Researcher: The target is a HigA family addiction module antidote protein from Pseudomonadota.

Target sequence: MDTHLHHPHPGAILREDVLPALGLTVTEAAAQLDVTRATLSRVLNGRAAVSPEMALRIEAWLGRDRGGDAGLWLRMQANFDRHAAELRLRDHPLRVMRAPEAVPA

Starting nanobody, numbered sequentially: QVQLQESGGGLVQPGGSLRLSCAASGSSVELILAGWYRQPPGKQREWVATITRSGDTFYADSVKGRFAISRDNAKNTVYLQMNDLKPEDTAVYYCNAITRYGISWGQGTQVTVSS

Folding the sequences together gives this model.
Amino acid sequence: MDTHLHHPHPGAILREDVLPALGLTVTEAAAQLDVTRATLSRVLNGRAAVSPEMALRIEAWLGRDRGGDAGLWLRMQANFDRHAAELRLRDHPLRVMRAPEAVPA
Amino acid sequence: QVQLQESGGGLVQPGGSLRLSCAASGSSVELILAGWYRQPPGKQREWVATITRSGDTFYADSVKGRFAISRDNAKNTVYLQMNDLKPEDTAVYYCNAITRYGISWGQGTQVTVSS
Repeated sequence: MDTHLHHPHPGAILREDVLPALGLTVTEAAAQLDVTRATLSRVLNGRAAVSPEMALRIEAWLGRDRGGDAGLWLRMQANFDRHAAELRLRDHPLRVMRAPEAVPA
Repeated sequence: QVQLQESGGGLVQPGGSLRLSCAASGSSVELILAGWYRQPPGKQREWVATITRSGDTFYADSVKGRFAISRDNAKNTVYLQMNDLKPEDTAVYYCNAITRYGISWGQGTQVTVSS
């Protein structure tokens, strides 16, 4: 089952698309982003999320006018996480009760 | 390398619609991360919408629900359908794309929303 066909982890976009377009190695990109190579590698391989701090680093790195808007990268991460959770839960449906209506004081 | 050309801008009344196109020359080039940006008069360029290679779409809060980004891979073209236009949407609209050959920008198309 290929669970990533429609919603790739944003790290895969960086690894497969952004870094090659910029002509950068992982080591060079990590230096420019001011993170360790290990930190960046975990994101590129989908082992770590694009955190709010990492999203801000990408924004400073690429600029908002070159696809680096931090909000964009955070939305991509959230979209991936939601889809992954939906796939995990297809065989284990949630049985969440509807919240009660608020009671006036 | 890859050249982008916007079209479809113009003058429109509030509440109206426009459809912008961004055509990539250099056919067979995959548009990996494509988007629309705008520069209102006297302001900085701001992000509007993005479409990924897989077709996922993302929008700035100010346009969500009114604008729709789409792509036609056979034509290497990205579109921005703009509905319910407001005076605040007045700007030069730029398309941008990441490809395997680098990052490319179009020259911009003017959108003016005025009565």

Modeller: All structures and binding effects here are computed predictions, with no experimental measurements behind them.

Researcher: Rate I32F, in the binder's CDR1, as a modification.

Modeller: Highly beneficial, most likely. The starting design has no reliable placement on the target, whereas this mutant settles with F32 against target D17. The ring may supply useful surface, though that contact alone hardly explains so large a change. This becomes the incumbent.

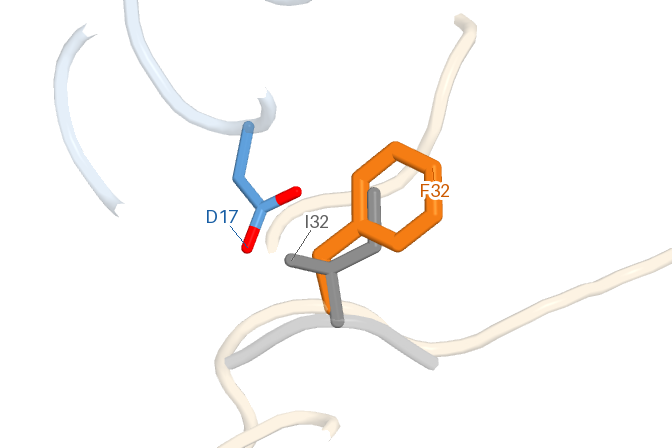
I32F beside target D17, with the old side chain gray, the new one orange and target residues blue. Dashes in these pictures mark polar contacts in a single prediction; the text follows the consensus of the predictions, so the two can differ.

Researcher: Does T52S+R53W+D56E+F58Y, in CDR2, damage the interface?

Modeller: Yes, predicted binding suffers badly, and the mutant cannot be placed confidently. In the incumbent, T52 rests on target I13, R53 forms salt bridges with E16 and D17, D56 hydrogen-bonds to H7 and N79, and F58 lies against L72, R75, M76 and N79. With all four changed, no single edit can be blamed.

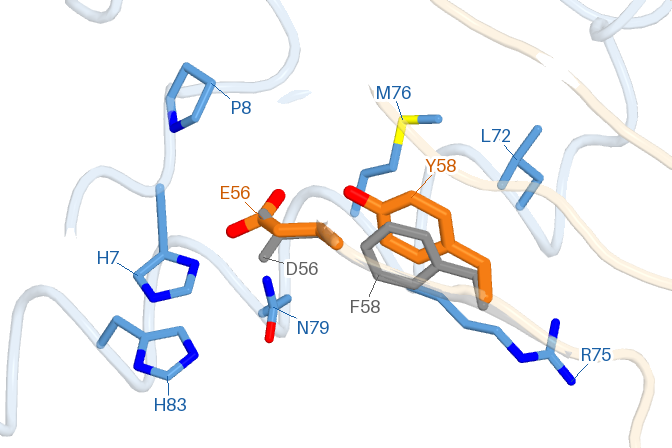
F58Y and D56E laid onto the earlier pose, near target H7, L72, R75, M76 and N79.

Researcher: Would S54M, also in CDR2, make binding worse or better?

Modeller: Worse, by prediction. Methionine meets target P8 just as serine does, but the binder's D56 loses its hydrogen bond to target N79. The longer side chain may nudge the loop without gaining a new partner.

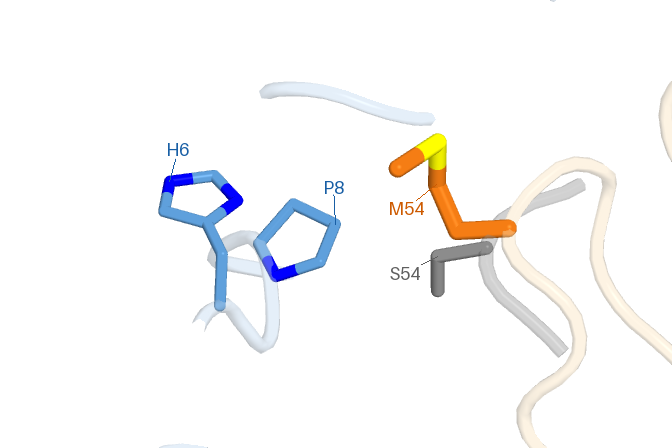
S54M with target H6 and P8.

Researcher: Is binding lost with L33Q, in CDR1?

Modeller: Yes, it is expected to decline. Leucine only grazes target W73, and glutamine only grazes I13 and M76. Meanwhile, the binder's F32 comes off target D17 and its W47 off R75. A polar amide probably suits these hydrophobic surroundings poorly.

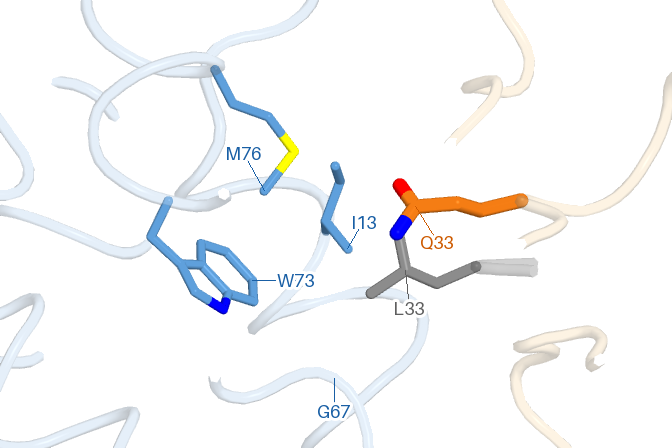
L33Q among target I13, W73 and M76.

Researcher: How do you rate I103W, in CDR3?

Modeller: Beneficial, most likely. Isoleucine reaches only target R66. Tryptophan spreads over V18, A21, L22, L62 and R66 and hydrogen-bonds to the R66 backbone, suggesting that its broad ring and NH group both suit this largely hydrophobic patch. The binder's L33 also gains target I13, and its I98 gains D17 and V18. Although the R53 salt bridge to target E16 and the D56 bond to target N79 go, this is the new incumbent.

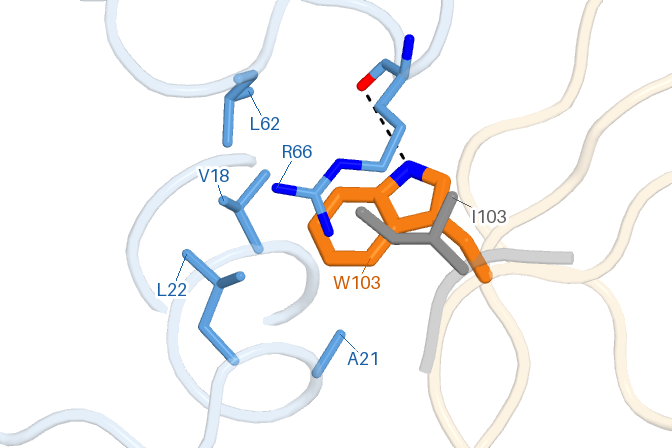
I103W with target V18, A21, L22, L62 and R66.

Researcher: Can you tell me whether S28I+F32A+T57I+T99D, spanning all three CDRs, harms the interface?

Modeller: No, it likely benefits binding. Binder positions 28 and 57 have no lasting target contact before or after. A32 still sits against target D17, so the ring is dispensable in this setting, and D99 newly brushes D17 and A21.

Hydrogen bonds appear from the binder's R45 to the target's D65 backbone, from D56 to target N79, and from the R100 backbone to target D17. They may outweigh the packing lost by binder W47, T52 and I98. No edit can be credited alone, and all four pass into the incumbent.

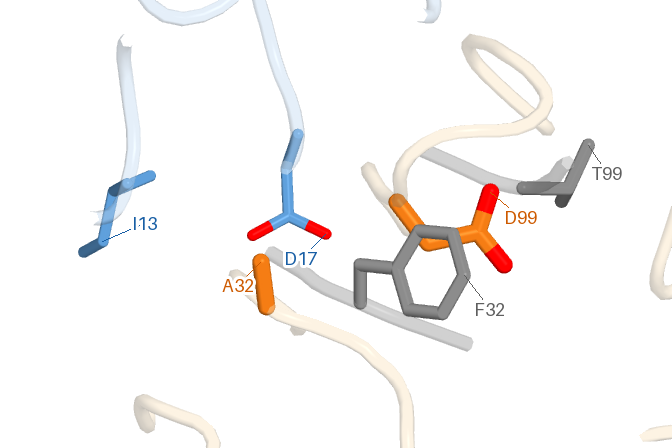
F32A and T99D, with target I13 and D17.

Researcher: Hypothetically, is the binder better or worse with F58D, in CDR2?

Modeller: Much worse, the predictions say. Phenylalanine covers target L72, R75, M76 and N79. Aspartate keeps only L72, adding a hydrogen bond to its backbone, and brings a negative charge near target D69. Lost packing and repulsion probably both matter. The framework contacts also rearrange, with binder W47 moving from target L72 to R64.

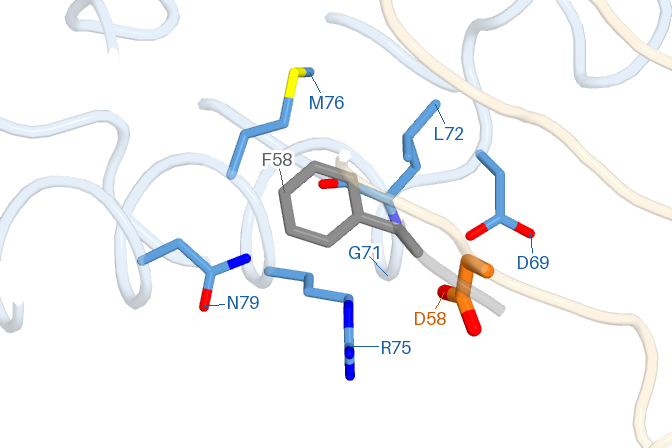
F58D with target D69, L72, R75, M76 and N79.

Researcher: Does R100Y, in CDR3, cost any binding?

Modeller: Yes, predicted binding falls sharply. Tyrosine preserves arginine's packing on target P20 and its main-chain hydrogen bonds to D17 and A21, so local contacts don't explain the drop. Further off, binder R45 loses the target's D65 backbone and binder W105 loses target R66. Arginine's charge may also help near the target's acidic E16 and D17, but that is conjecture.

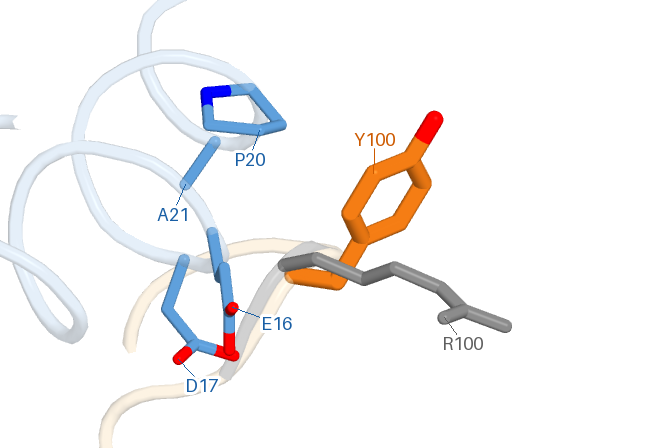
R100Y beside target E16, D17, P20 and A21.

Researcher: Rate S54Y+D56L+F58V+D99R, across CDR2 and CDR3.

Modeller: Very harmful, most likely. Y54 leans more fully on target P8, but L56 trades the hydrogen bonds to H7 and N79 for contact with M76, and V58 holds only L72 and R75. R99 merely skims target A21, while neighbouring R100 loses its main-chain bonds to the target. Any of these losses could contribute.

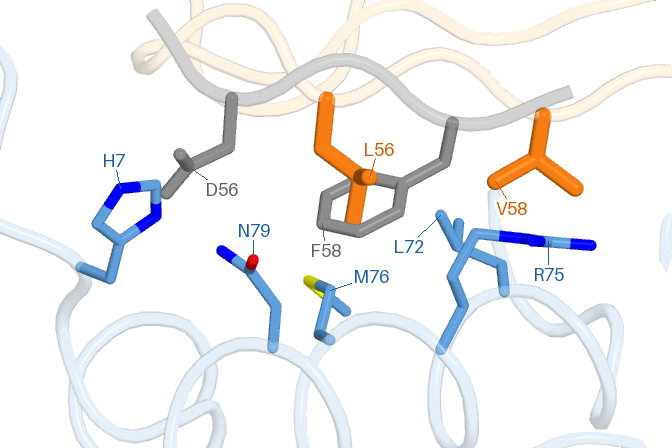
F58V and D56L with target H7, L72, R75, M76 and N79.

Researcher: Would A32K+D56L+D99K+G102I, touching every CDR, damage the interface?

Modeller: Yes, binding likely suffers severely, and no dependable pose emerges. In the incumbent, A32 meets target D17, while D99 and G102 lie at the fringe by A21. Leucine cannot make D56's hydrogen bonds to target H7 and N79, a plausible cause that these combined edits don't isolate.

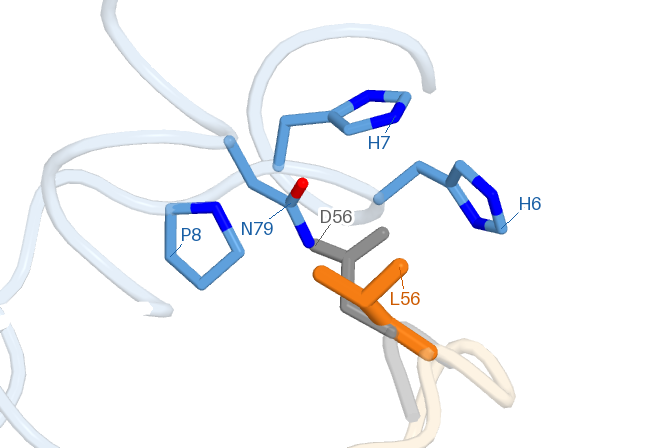
D56L near target H6, H7, P8 and N79.

Researcher: Would G102R alone make binding worse or better?

Modeller: Worse, as modelled. Like glycine, arginine makes only glancing contact with target A21. The adjacent binder W103, however, loses its packing on A21 and its hydrogen bond to the target's R66 backbone, despite some new framework contacts. Glycine may give the loop the freedom to seat that tryptophan.

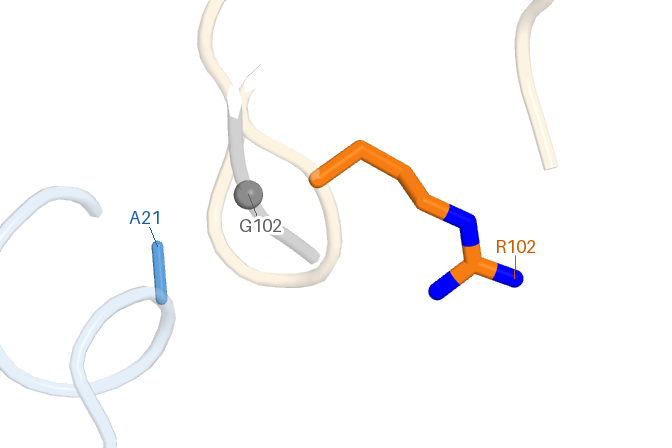
G102R beside target A21.

Researcher: Is binding lost with A32G+F58E+I98T+D99P, again across all three CDRs?

Modeller: Yes, the predicted decline is steep. G32 retains little contact with target D17. T98 shifts from the edge of target R66 and G67 onto A21, which P99 just brushes. E58 gains a salt bridge to target R75 but gives up M76 and N79 and sits near the like-charged D69. Binder Y59 and D61 also lose their hold on R75. This echoes F58D, though the other edits may share the blame.

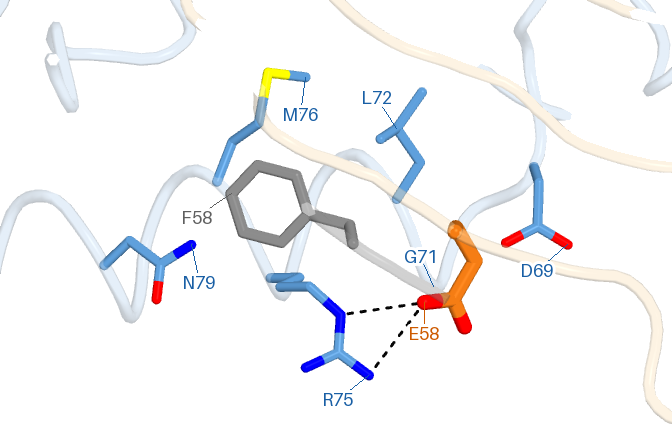
F58E with target D69, G71, L72, R75, M76 and N79.

Researcher: How does F58Y rate on its own?

Modeller: Neutral, most likely. Tyrosine covers the same target residues, L72, R75, M76 and N79, and adds a hydrogen bond to N79 with no clear payoff. The aromatic ring seems to be what counts. The incumbent keeps F58.

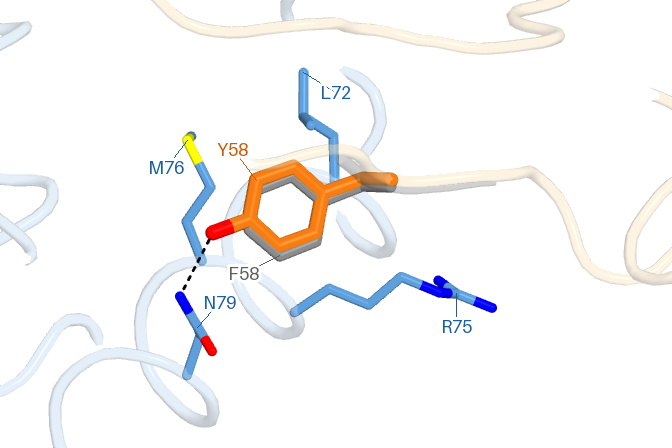
F58Y against target L72, R75, M76 and N79.

Researcher: Can you tell me whether R53K, in CDR2, hurts the interface?

Modeller: No, binding likely holds. Arginine forms a salt bridge with target D17, while lysine finds no steady partner. That bridge appears to be expendable, at least with the positive charge retained. R53 stays.

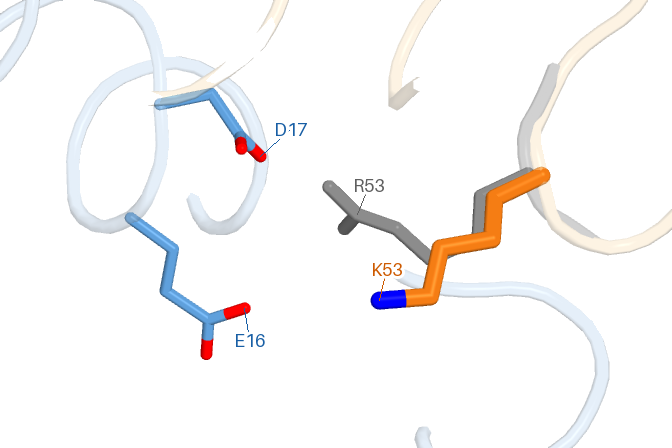
R53K near target E16 and D17.

Researcher: Hypothetically, would D56K improve or weaken binding?

Modeller: It is predicted to weaken it greatly, leaving no trustworthy placement. Aspartate nestles against target H7 and hydrogen-bonds to H7 and N79. Lysine is longer, oppositely charged and unable to accept hydrogen bonds through its side chain. This single edit suggests that the site needs a short acceptor.

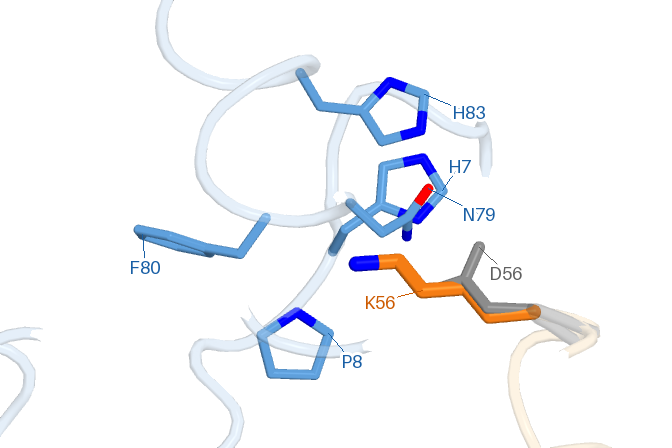
D56K laid onto the earlier pose, near target H7, P8, N79, F80 and H83.

Researcher: Is binding lost with T52F, in the same loop?

Modeller: Yes, expected binding drops heavily, and the pose becomes uncertain. Threonine makes only slight contact with target M76, but that need not mean there is room to spare. A phenyl ring probably crowds the interface or distorts CDR2.

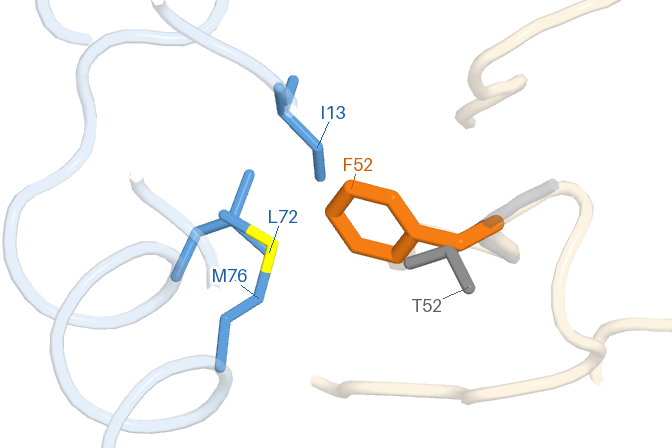
T52F laid onto the earlier pose, with target I13, L72 and M76.

Researcher: Rate Y59H, at the end of CDR2.

Modeller: Neutral, most likely. Tyrosine's backbone hydrogen bond to target R75 gives way to a faint contact with the same residue. Neither that bond nor this particular ring seems essential, and the incumbent stands.

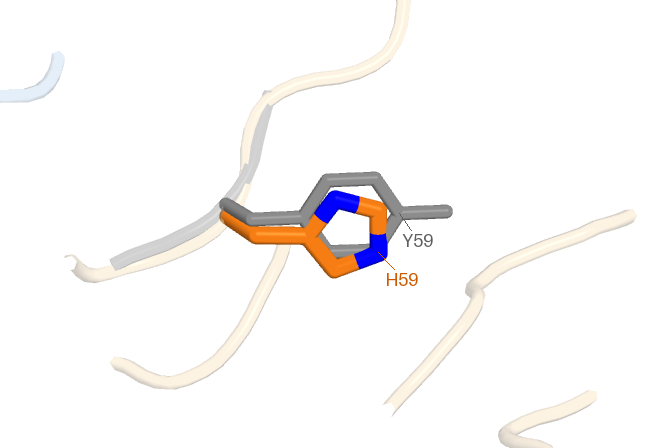
Y59H, with no target residue close enough to be drawn.

Researcher: Which design is best overall, and what does this target want?

Modeller: The incumbent, which differs from the start by S28I+I32A+T57I+T99D+I103W. It is predicted to bind far better and has a confidently modelled interface.

Final sequence: QVQLQESGGGLVQPGGSLRLSCAASGSIVELALAGWYRQPPGKQREWVATITRSGDIFYADSVKGRFAISRDNAKNTVYLQMNDLKPEDTAVYYCNAIDRYGWSWGQGTQVTVSS

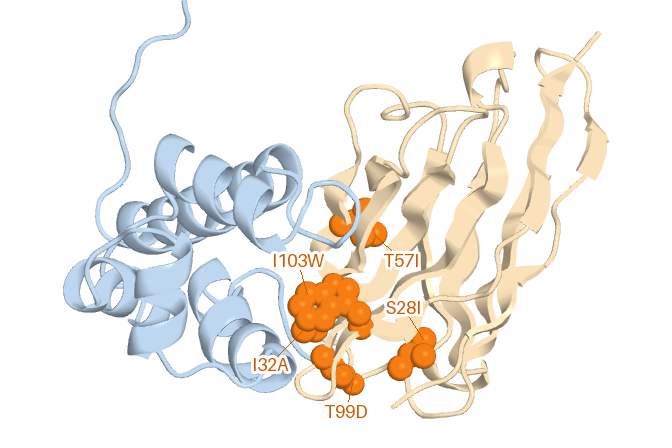
The final complex, with the target pale blue, the binder pale orange and side chains that differ from the start as orange spheres.

Modeller: The predictions favor two aromatic anchors on the binder: tryptophan at 103, against target A21, L22, L62 and R66, and phenylalanine or tyrosine at 58, across target L72, R75, M76 and N79. They also favor aspartate at 56, bonding to target H7 and N79, and arginine over tyrosine at 100, beside target D17, P20 and A21.

In support, the binder's L33 meets target I13, and its framework residues Y37, R45, W47 and W105 engage the target's D65–L72 stretch. Binder position 53 tolerates lysine and 59 histidine, while alanine suffices at 32 in the final design.

On the binder, the predictions argue against acids at 58 near target D69, lysine at 56, glutamine at 33, and added bulk at 52, 54 or 102, where even a lightly engaged residue can matter to the fit.